Reading a minibinder interface on proline dehydrogenase

The target is proline dehydrogenase from Streptomyces, possibly just one domain of it, and the binder is a 63-residue miniprotein. Every structure and binding effect here is computed, and nothing has been measured.

Target sequence: MSSLFALAGVLLGAGTTAWADRRRWHRDSVTRLLEIRTAVYAEYLAAMEDTGRALLRVLAATTGDERRREAEAAITAFKLGGVRQRIHVLAPADVIQVADEVMRTMRRARDYVATADQQDIQGLRAMKDTVGTARNRFQEAARRDVRDLLAGTASWET

Starting binder: SEADRIARVFGGGARAAVRFFLSLAADDPSPLLKRIFERFFSAAGNLSESRRRAFRRLLRRLD

Backbone model:
């Protein structure tokens, strides 16, 4: 009789440990994904900001035939494309779609800056609004994904 | 407001990243988000002393 209780204790302990290890492995995996995704989203928002500011500096400071070359340099200076590729690897489809929209919008901003009349205040405002809308859509999709991952980690905490 | 004021210590892209982390914390405060925020800015490595002080203030606000 005591041998059965000792054996039951060992089996329960082993089973509990295996179950706890599996739960810990899942929680650690979701936590790592949360960290990596949150960081890459922050990097993309940072790259958007720096790229947008660089494009505005080109518009303000550069004239003539140099403007297109400097606008092209500005859009590549802050690794926007590289971070977008990391989003393609790491993020869910809805975040990827809005990340691509951001990139398309930044290319339109580059083309605008390359040819724009500095005196076209309305055109500049419209381009800034378009960029802001794409950024806001990305930010909302990123916040939803992070919120979903946080909820996943809370369900595994003990 | 206060989040915007603190974020102004960080220029350019760093400010955008700080605002994103603060928006996440405002919706759903979490010690996990605080740790992620800490690790994100620790990886920068070469923060100025004024940015390090602002970063420490932000971390205290997330508590």

The site is helical, spanning the target's Thr31 to Arg53 and Gln139 to Leu150, and mixes greasy patches with charged side chains. The binder faces it with helices 2 and 3. Each mutant is compared with the parent, the best design so far.

1. Binder Gly12, in helix 2, grazes target Glu49, Asp50 and Arg53, while loop residue Ser48 has no steady contact. Does G12P+S48D damage binding? It doesn't; predicted binding improves, and this becomes the parent. Pro12 packs against target Arg53, and Asp48 stays uninvolved. Proline may add contact and stiffen the backbone, though the substitutions share the credit.

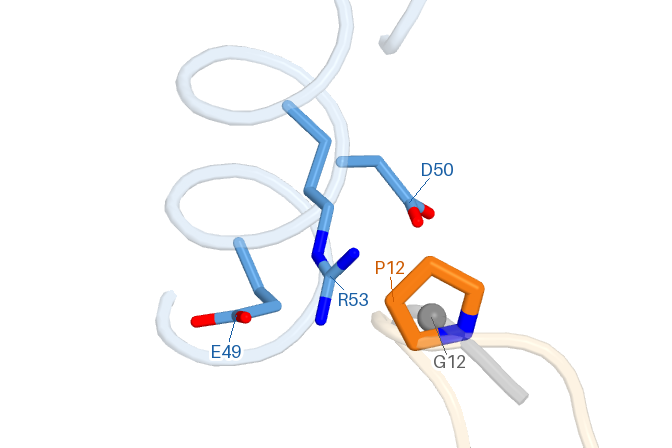
G12P near target Glu49, Asp50 and Arg53, with the old side chain gray, the new one orange and target residues blue. The close-ups each come from a single predicted structure, whose polar contacts are dashed; the text counts only contacts that most of the models share.

2. Binder Pro12 and Arg15 lie by target Arg53, and binder Leu33, in helix 3, meets target Leu150. Does P12M+R15S+L33I weaken or strengthen binding? It weakens it sharply in the model. Met12 and Ile33 keep the same partners, and Ser15 trades a like-charge neighbor for a hydrogen bond to target Glu49. These contacts don't explain the drop.

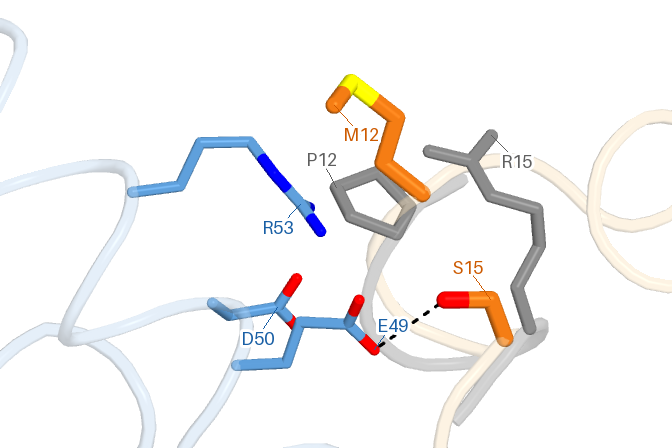
P12M and R15S near target Glu49, Asp50 and Arg53.

3. Binder Phe20, in helix 2, nestles among target Tyr41, Ala42, Leu45, Ala142 and Arg143. Binder Leu33 meets target Leu150, and binder Arg39 forms a salt bridge with target Glu35. How does F20L+L33E+R39S affect the thermodynamic favorability of binding? The prediction goes far down, with no reliable pose. Shrinking the ring, charging a greasy contact and removing the bridge could each contribute.

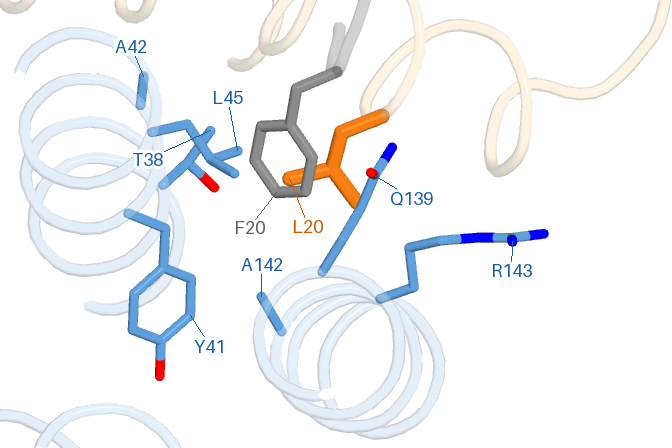
F20L among target Tyr41, Ala42, Leu45, Ala142 and Arg143.

4. Binder loop residue Asp28 brushes target Leu150, and binder Arg39 pairs with target Glu35. Is D28E+R39A a gain, a loss or a wash? A predicted loss. Glu28 finds no steady partner, and Ala39 only skims target Leu11. Losing the salt bridge without replacement packing may be the cost, even though binder Arg15 gains a bridge to target Glu49.

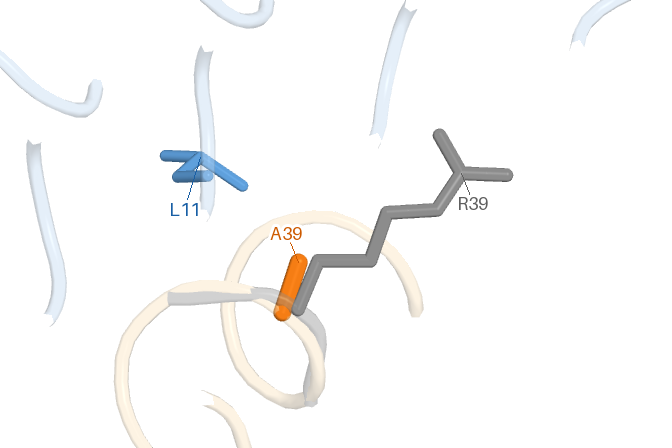
R39A near target Leu11, with the parent laid onto the mutant's pose.

5. In helix 3, binder Ile36 rests on target Leu34, Glu35 and Thr38, with binder Arg39 bridging to that glutamate. Does I36A+R39K harm binding? No, computed binding improves, and both substitutions carry forward. Ala36 keeps target Glu35 and Thr38, while Lys39 gives up the bridge and packs on target Ile36 and Ala39. Binder Ala17 and Arg35 also gain contacts, so the smaller side chain at 36 may let the helices settle closer.

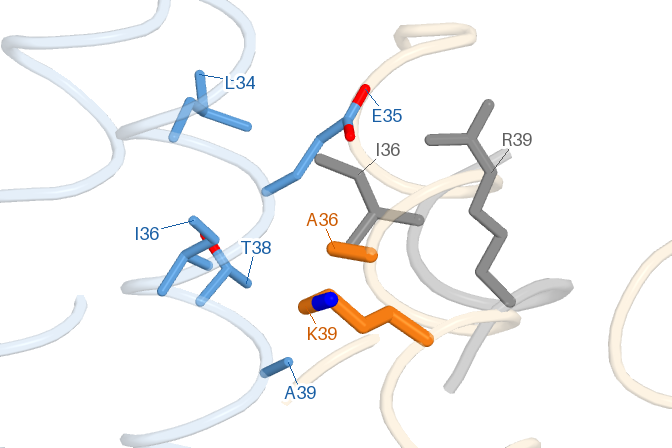
I36A and R39K near target Leu34, Glu35, Ile36, Thr38 and Ala39.

6. Binder Phe21, in helix 2, covers target Thr38 and Ala42, and binder Lys39 lies across target Ile36 and Ala39. Is binding weaker or stronger with F21I+K39N? Much weaker, by prediction. Ile21 hardly reaches the ring's old partners, and Asn39 only grazes target Glu35. Both replacements are probably too short to maintain the packing.

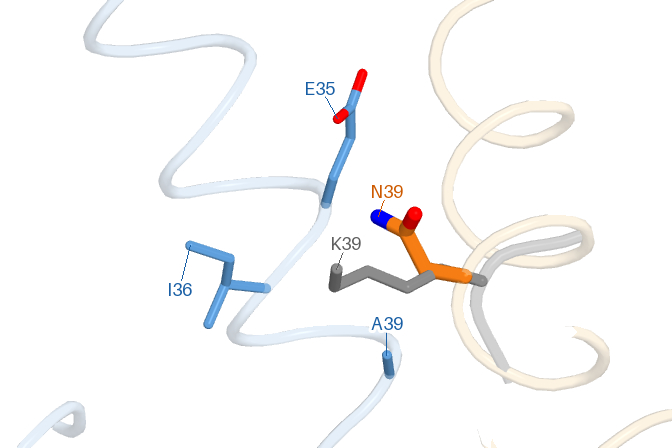
K39N near target Glu35, Ile36 and Ala39.

7. Binder Phe20 spans both segments of the site, and binder Leu32, in helix 3, touches target Thr31, Leu34 and Thr153. What does F20Y+L32H do to the favorability of binding? It goes down in the model. His32 keeps its partners and adds a hydrogen bond to target Glu35. Tyr20 picks up target Thr38 but loses Gln139, Ala142 and Arg143, suggesting that the hydroxyl fits poorly between the helices.

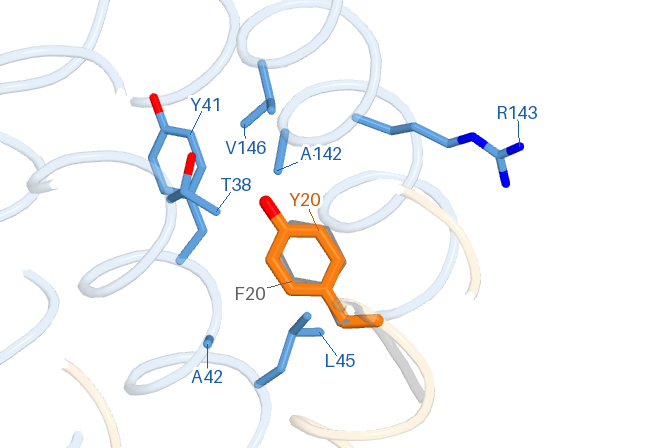
F20Y among target Thr38, Tyr41, Ala42, Leu45, Ala142 and Arg143.

8. Binder Phe40, in helix 3, sits on target Ala42, Glu43 and Ala46, while binder Ala54 and Leu62, in helix 4, have no steady contact. Is F40Y+A54L+L62F a gain, a loss or a wash? A computed loss. Tyr40 lets go of target Ala46, and the other two remain off the interface. The hydroxyl may be unwelcome, but effects on the binder's fold can't be excluded.

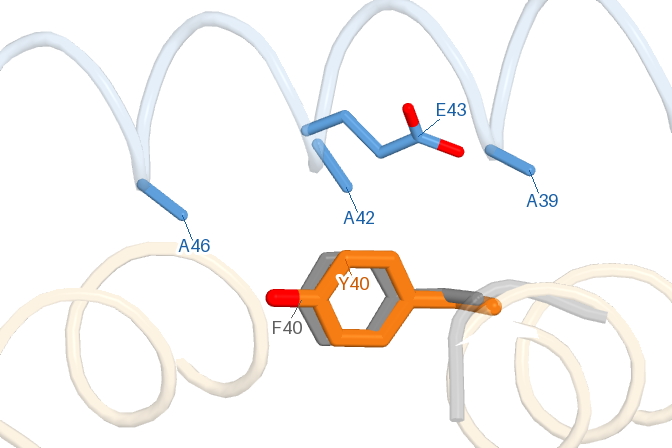
F40Y near target Ala39, Ala42, Glu43 and Ala46.

9. In helix 2, binder Leu24 packs against target Arg143 and Val146, and binder Asp27 forms salt bridges with target Arg143 and Arg147. Does L24F+D27L damage binding? It does; predicted binding suffers badly. Phe24 keeps the same partners, but Leu27 loses both bridges, and several contacts elsewhere slip. Leucine cannot complement those arginines, and the larger ring may crowd the fit.

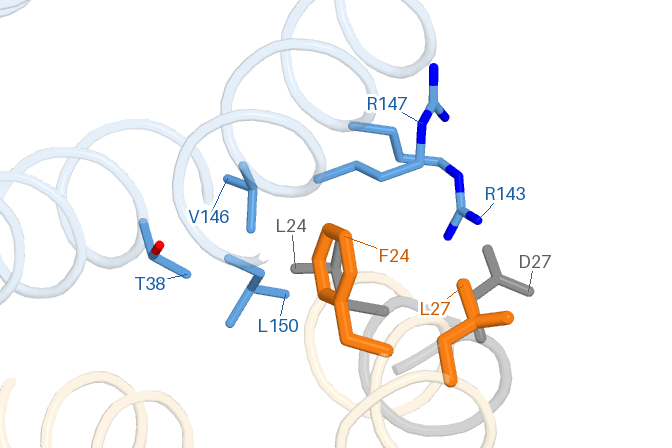
L24F and D27L near target Arg143, Val146, Arg147 and Leu150.

10. Binder Asp28 skims target Arg147 and Leu150, binder Leu32 touches target Thr31, Leu34 and Thr153, and binder Lys39 rests on target Ile36 and Ala39. Does D28N+L32A+K39R weaken or strengthen binding? It strengthens modeled binding, giving a new parent. Asn28 packs on target Leu150, while Ala32 makes only faint contact. Arg39 restores the bridge to target Glu35 and keeps lysine's packing, a plausible benefit that isn't tested alone.

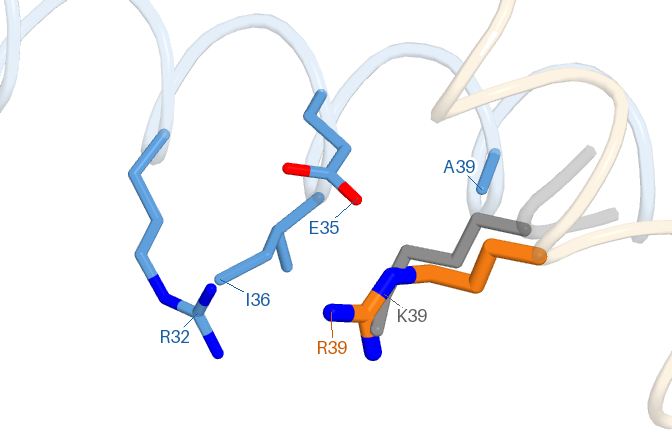
K39R near target Arg32, Glu35, Ile36 and Ala39.

11. Binder Ala3, in helix 1, has no steady contact, and binder Phe40 covers target Ala42, Glu43 and Ala46. How is the favorability of binding affected by A3S+F40Y? The prediction falls steeply. Tyr40 again loses target Ala46, which seems little for so large a drop. Ser3 stays off the target but might destabilize its own helix.

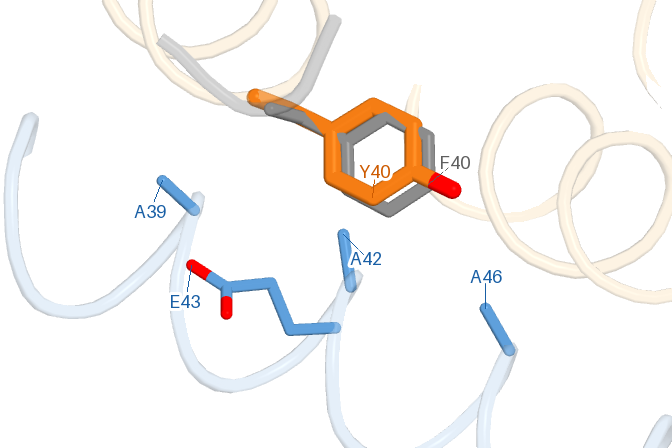
F40Y beside target Ala42, Glu43 and Ala46.

12. Binder Pro12 leans on target Arg53, and binder Arg51, in helix 4, has no steady partner. Is P12S+R51D a gain, a loss or a wash? A predicted loss. Ser12 keeps the packing and adds hydrogen bonds to target Asp50 and Arg53, though binder Phe20 loses target Gln139. Proline's rigidity may be worth more than those bonds, or the charge reversal at noncontacting Asp51 may hurt.

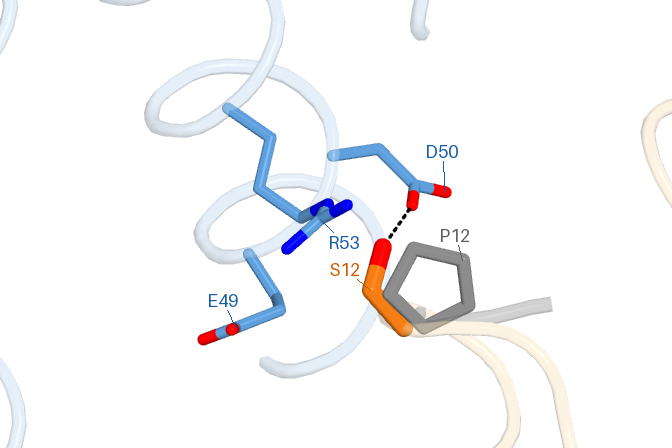
P12S near target Glu49, Asp50 and Arg53.

13. Binder Arg39 bridges to target Glu35, and neighboring Phe40 covers target Ala42, Glu43 and Ala46. Does R39K+F40Y impair binding? Yes, computed binding suffers. Both new residues retain their packing, but Lys39 makes no salt bridge. That is the visible cost, although tyrosine may contribute.

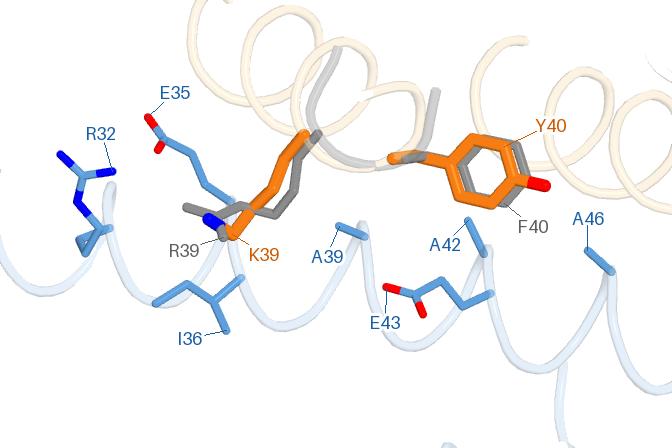
R39K and F40Y near target Glu35, Ile36, Ala39, Ala42, Glu43 and Ala46.

14. Binder Leu22, in helix 2, has no steady contact, binder Ala32 grazes target Thr31, Leu34 and Glu35, and binder Phe40 holds its usual patch. Does L22R+A32L+F40Y weaken or strengthen binding? It weakens it greatly in the model. Leu32 packs on target Thr31, Leu34, Leu150 and Thr153, Tyr40 exchanges target Ala46 for Ala39, and Arg22 finds no partner. The added packing evidently doesn't offset the cost.

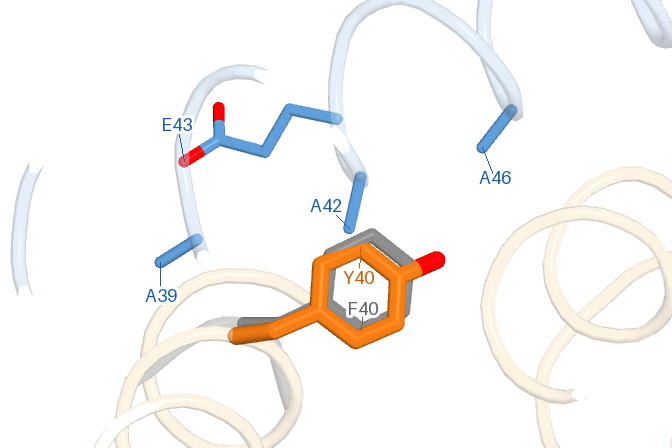
F40Y facing target Ala39, Ala42, Glu43 and Ala46.

15. Binder Ala3 lies off the interface, while binder Arg39 engages target Glu35, Ile36 and Ala39. What happens to the favorability of binding with A3S+R39K? It is predicted to plunge. Lys39 keeps only target Ala39, and binder Ala16 and Phe20 each lose a contact. The missing bridge may matter, but both mutants carrying Ser3 fare very poorly, so it is also suspect.

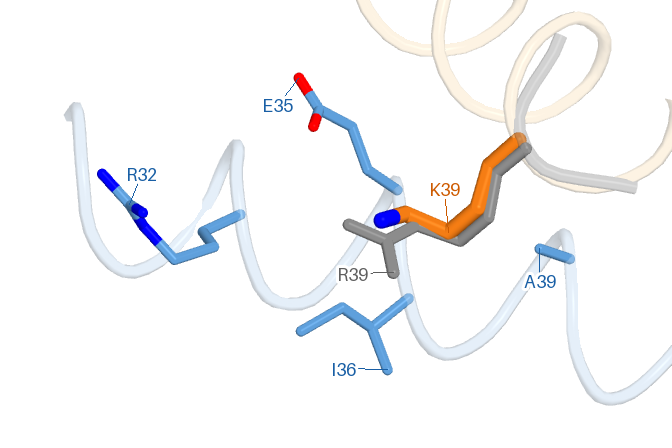
R39K near target Arg32, Glu35, Ile36 and Ala39.

16. Binder Leu22 has no steady target partner, and binder Phe40 rests on target Ala42, Glu43 and Ala46. Is L22R+F40Y a gain, a loss or a wash? A large predicted loss, so mutant 14's drop doesn't require A32L. Tyr40 keeps all these partners and Arg22 gains none, leaving the result unexplained by contacts. Perhaps Leu22 supports the binder's fold.

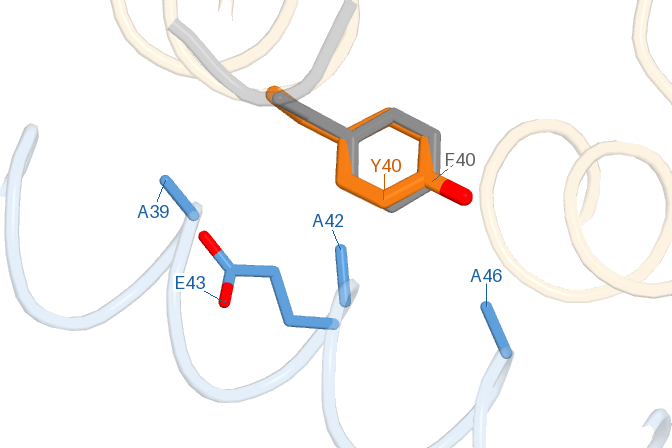
F40Y alongside target Ala42, Glu43 and Ala46.

17. Binder Ala32 brushes target Thr31, Leu34 and Glu35, and binder Leu33 lightly touches target Leu34, Thr38, Val146 and Leu150. Does A32Y+L33R damage binding? It does, severely, in the model. Tyr32 reaches target Leu34 and Val146, while Arg33 has no steady contact. This mostly greasy patch probably suits a charged side chain poorly.

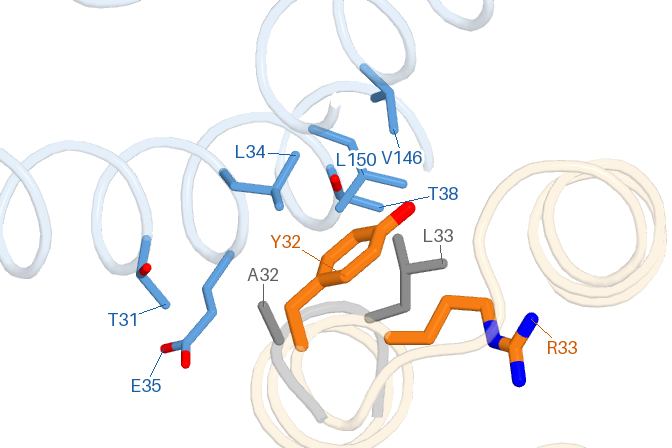
A32Y and L33R near target Thr31, Leu34, Thr38, Val146 and Leu150.

18. In helix 2, binder Ala16 sits against target Glu49, and binder Ala17 against target Ala42. Is binding weaker or stronger with A16F+A17L? Far weaker, by prediction, and no dependable pose emerges. The helices probably approach too closely here to accommodate both bulky side chains.

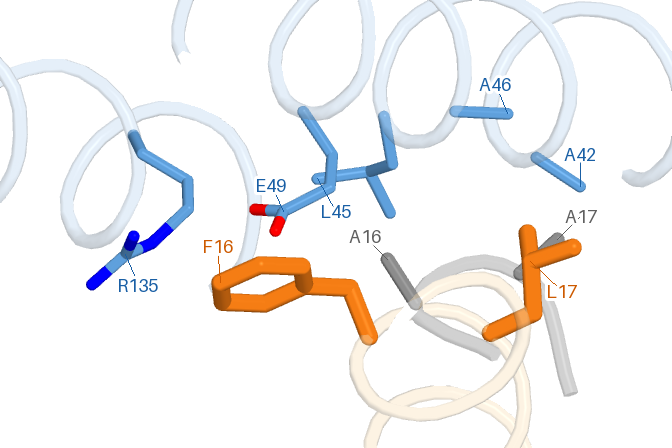
A16F and A17L near target Ala42, Leu45, Ala46 and Glu49.

19. Binder Ala17 meets target Ala42, and binder Arg39 pairs with target Glu35. How does A17F+R39E affect the favorability of binding? The computed value drops heavily, again without a trustworthy pose. Phe17 likely crowds a tight spot, while Glu39 would replace attraction to target Glu35 with repulsion.

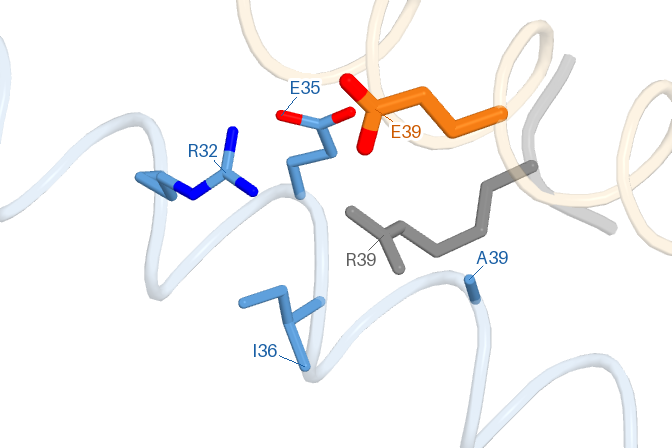
R39E near target Arg32, Glu35, Ile36 and Ala39, with the mutant laid onto the parent's pose.

The best design is mutant 10, which carries G12P+D28N+L32A+I36A+S48D relative to the start, with position 39 back to arginine. It is predicted to bind far better than the starting binder, with a confidently modeled interface.

Final binder: SEADRIARVFGPGARAAVRFFLSLAADNPSPALKRAFERFFSAAGNLDESRRRAFRRLLRRLD

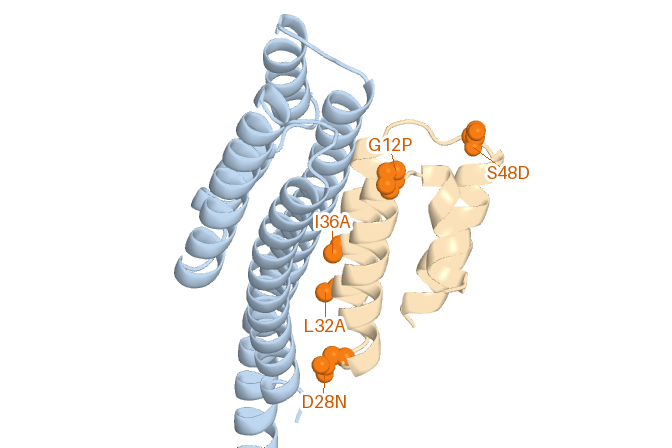
The final complex, with the target pale blue, the binder pale orange and side chains that differ from the start as orange spheres.

What does this target want? The predictions favor phenylalanines at binder positions 20, 21 and 40, gathered around target Ala42, with Phe20 reaching across to Ala142 and Arg143 and binder Leu24 covering target Val146. They favor small residues at binder positions 16, 17, 32 and 36. At the edges, they favor binder Pro12 against target Arg53, a backbone hydrogen bond from binder Gly13 to target Asp50, and binder Asn28 against target Leu150. Binder Arg35 and Arg39 complement target Glu35, and binder Asp27 is worth keeping near the target's arginines.

The predictions discourage tyrosine at binder positions 20 and 40, bulk at 16 and 17, charge at 33, and short or acidic residues at 39. Even binder Ala3 and Leu22, away from the interface, deserve caution. Because every mutant combines substitutions, these preferences remain inferences.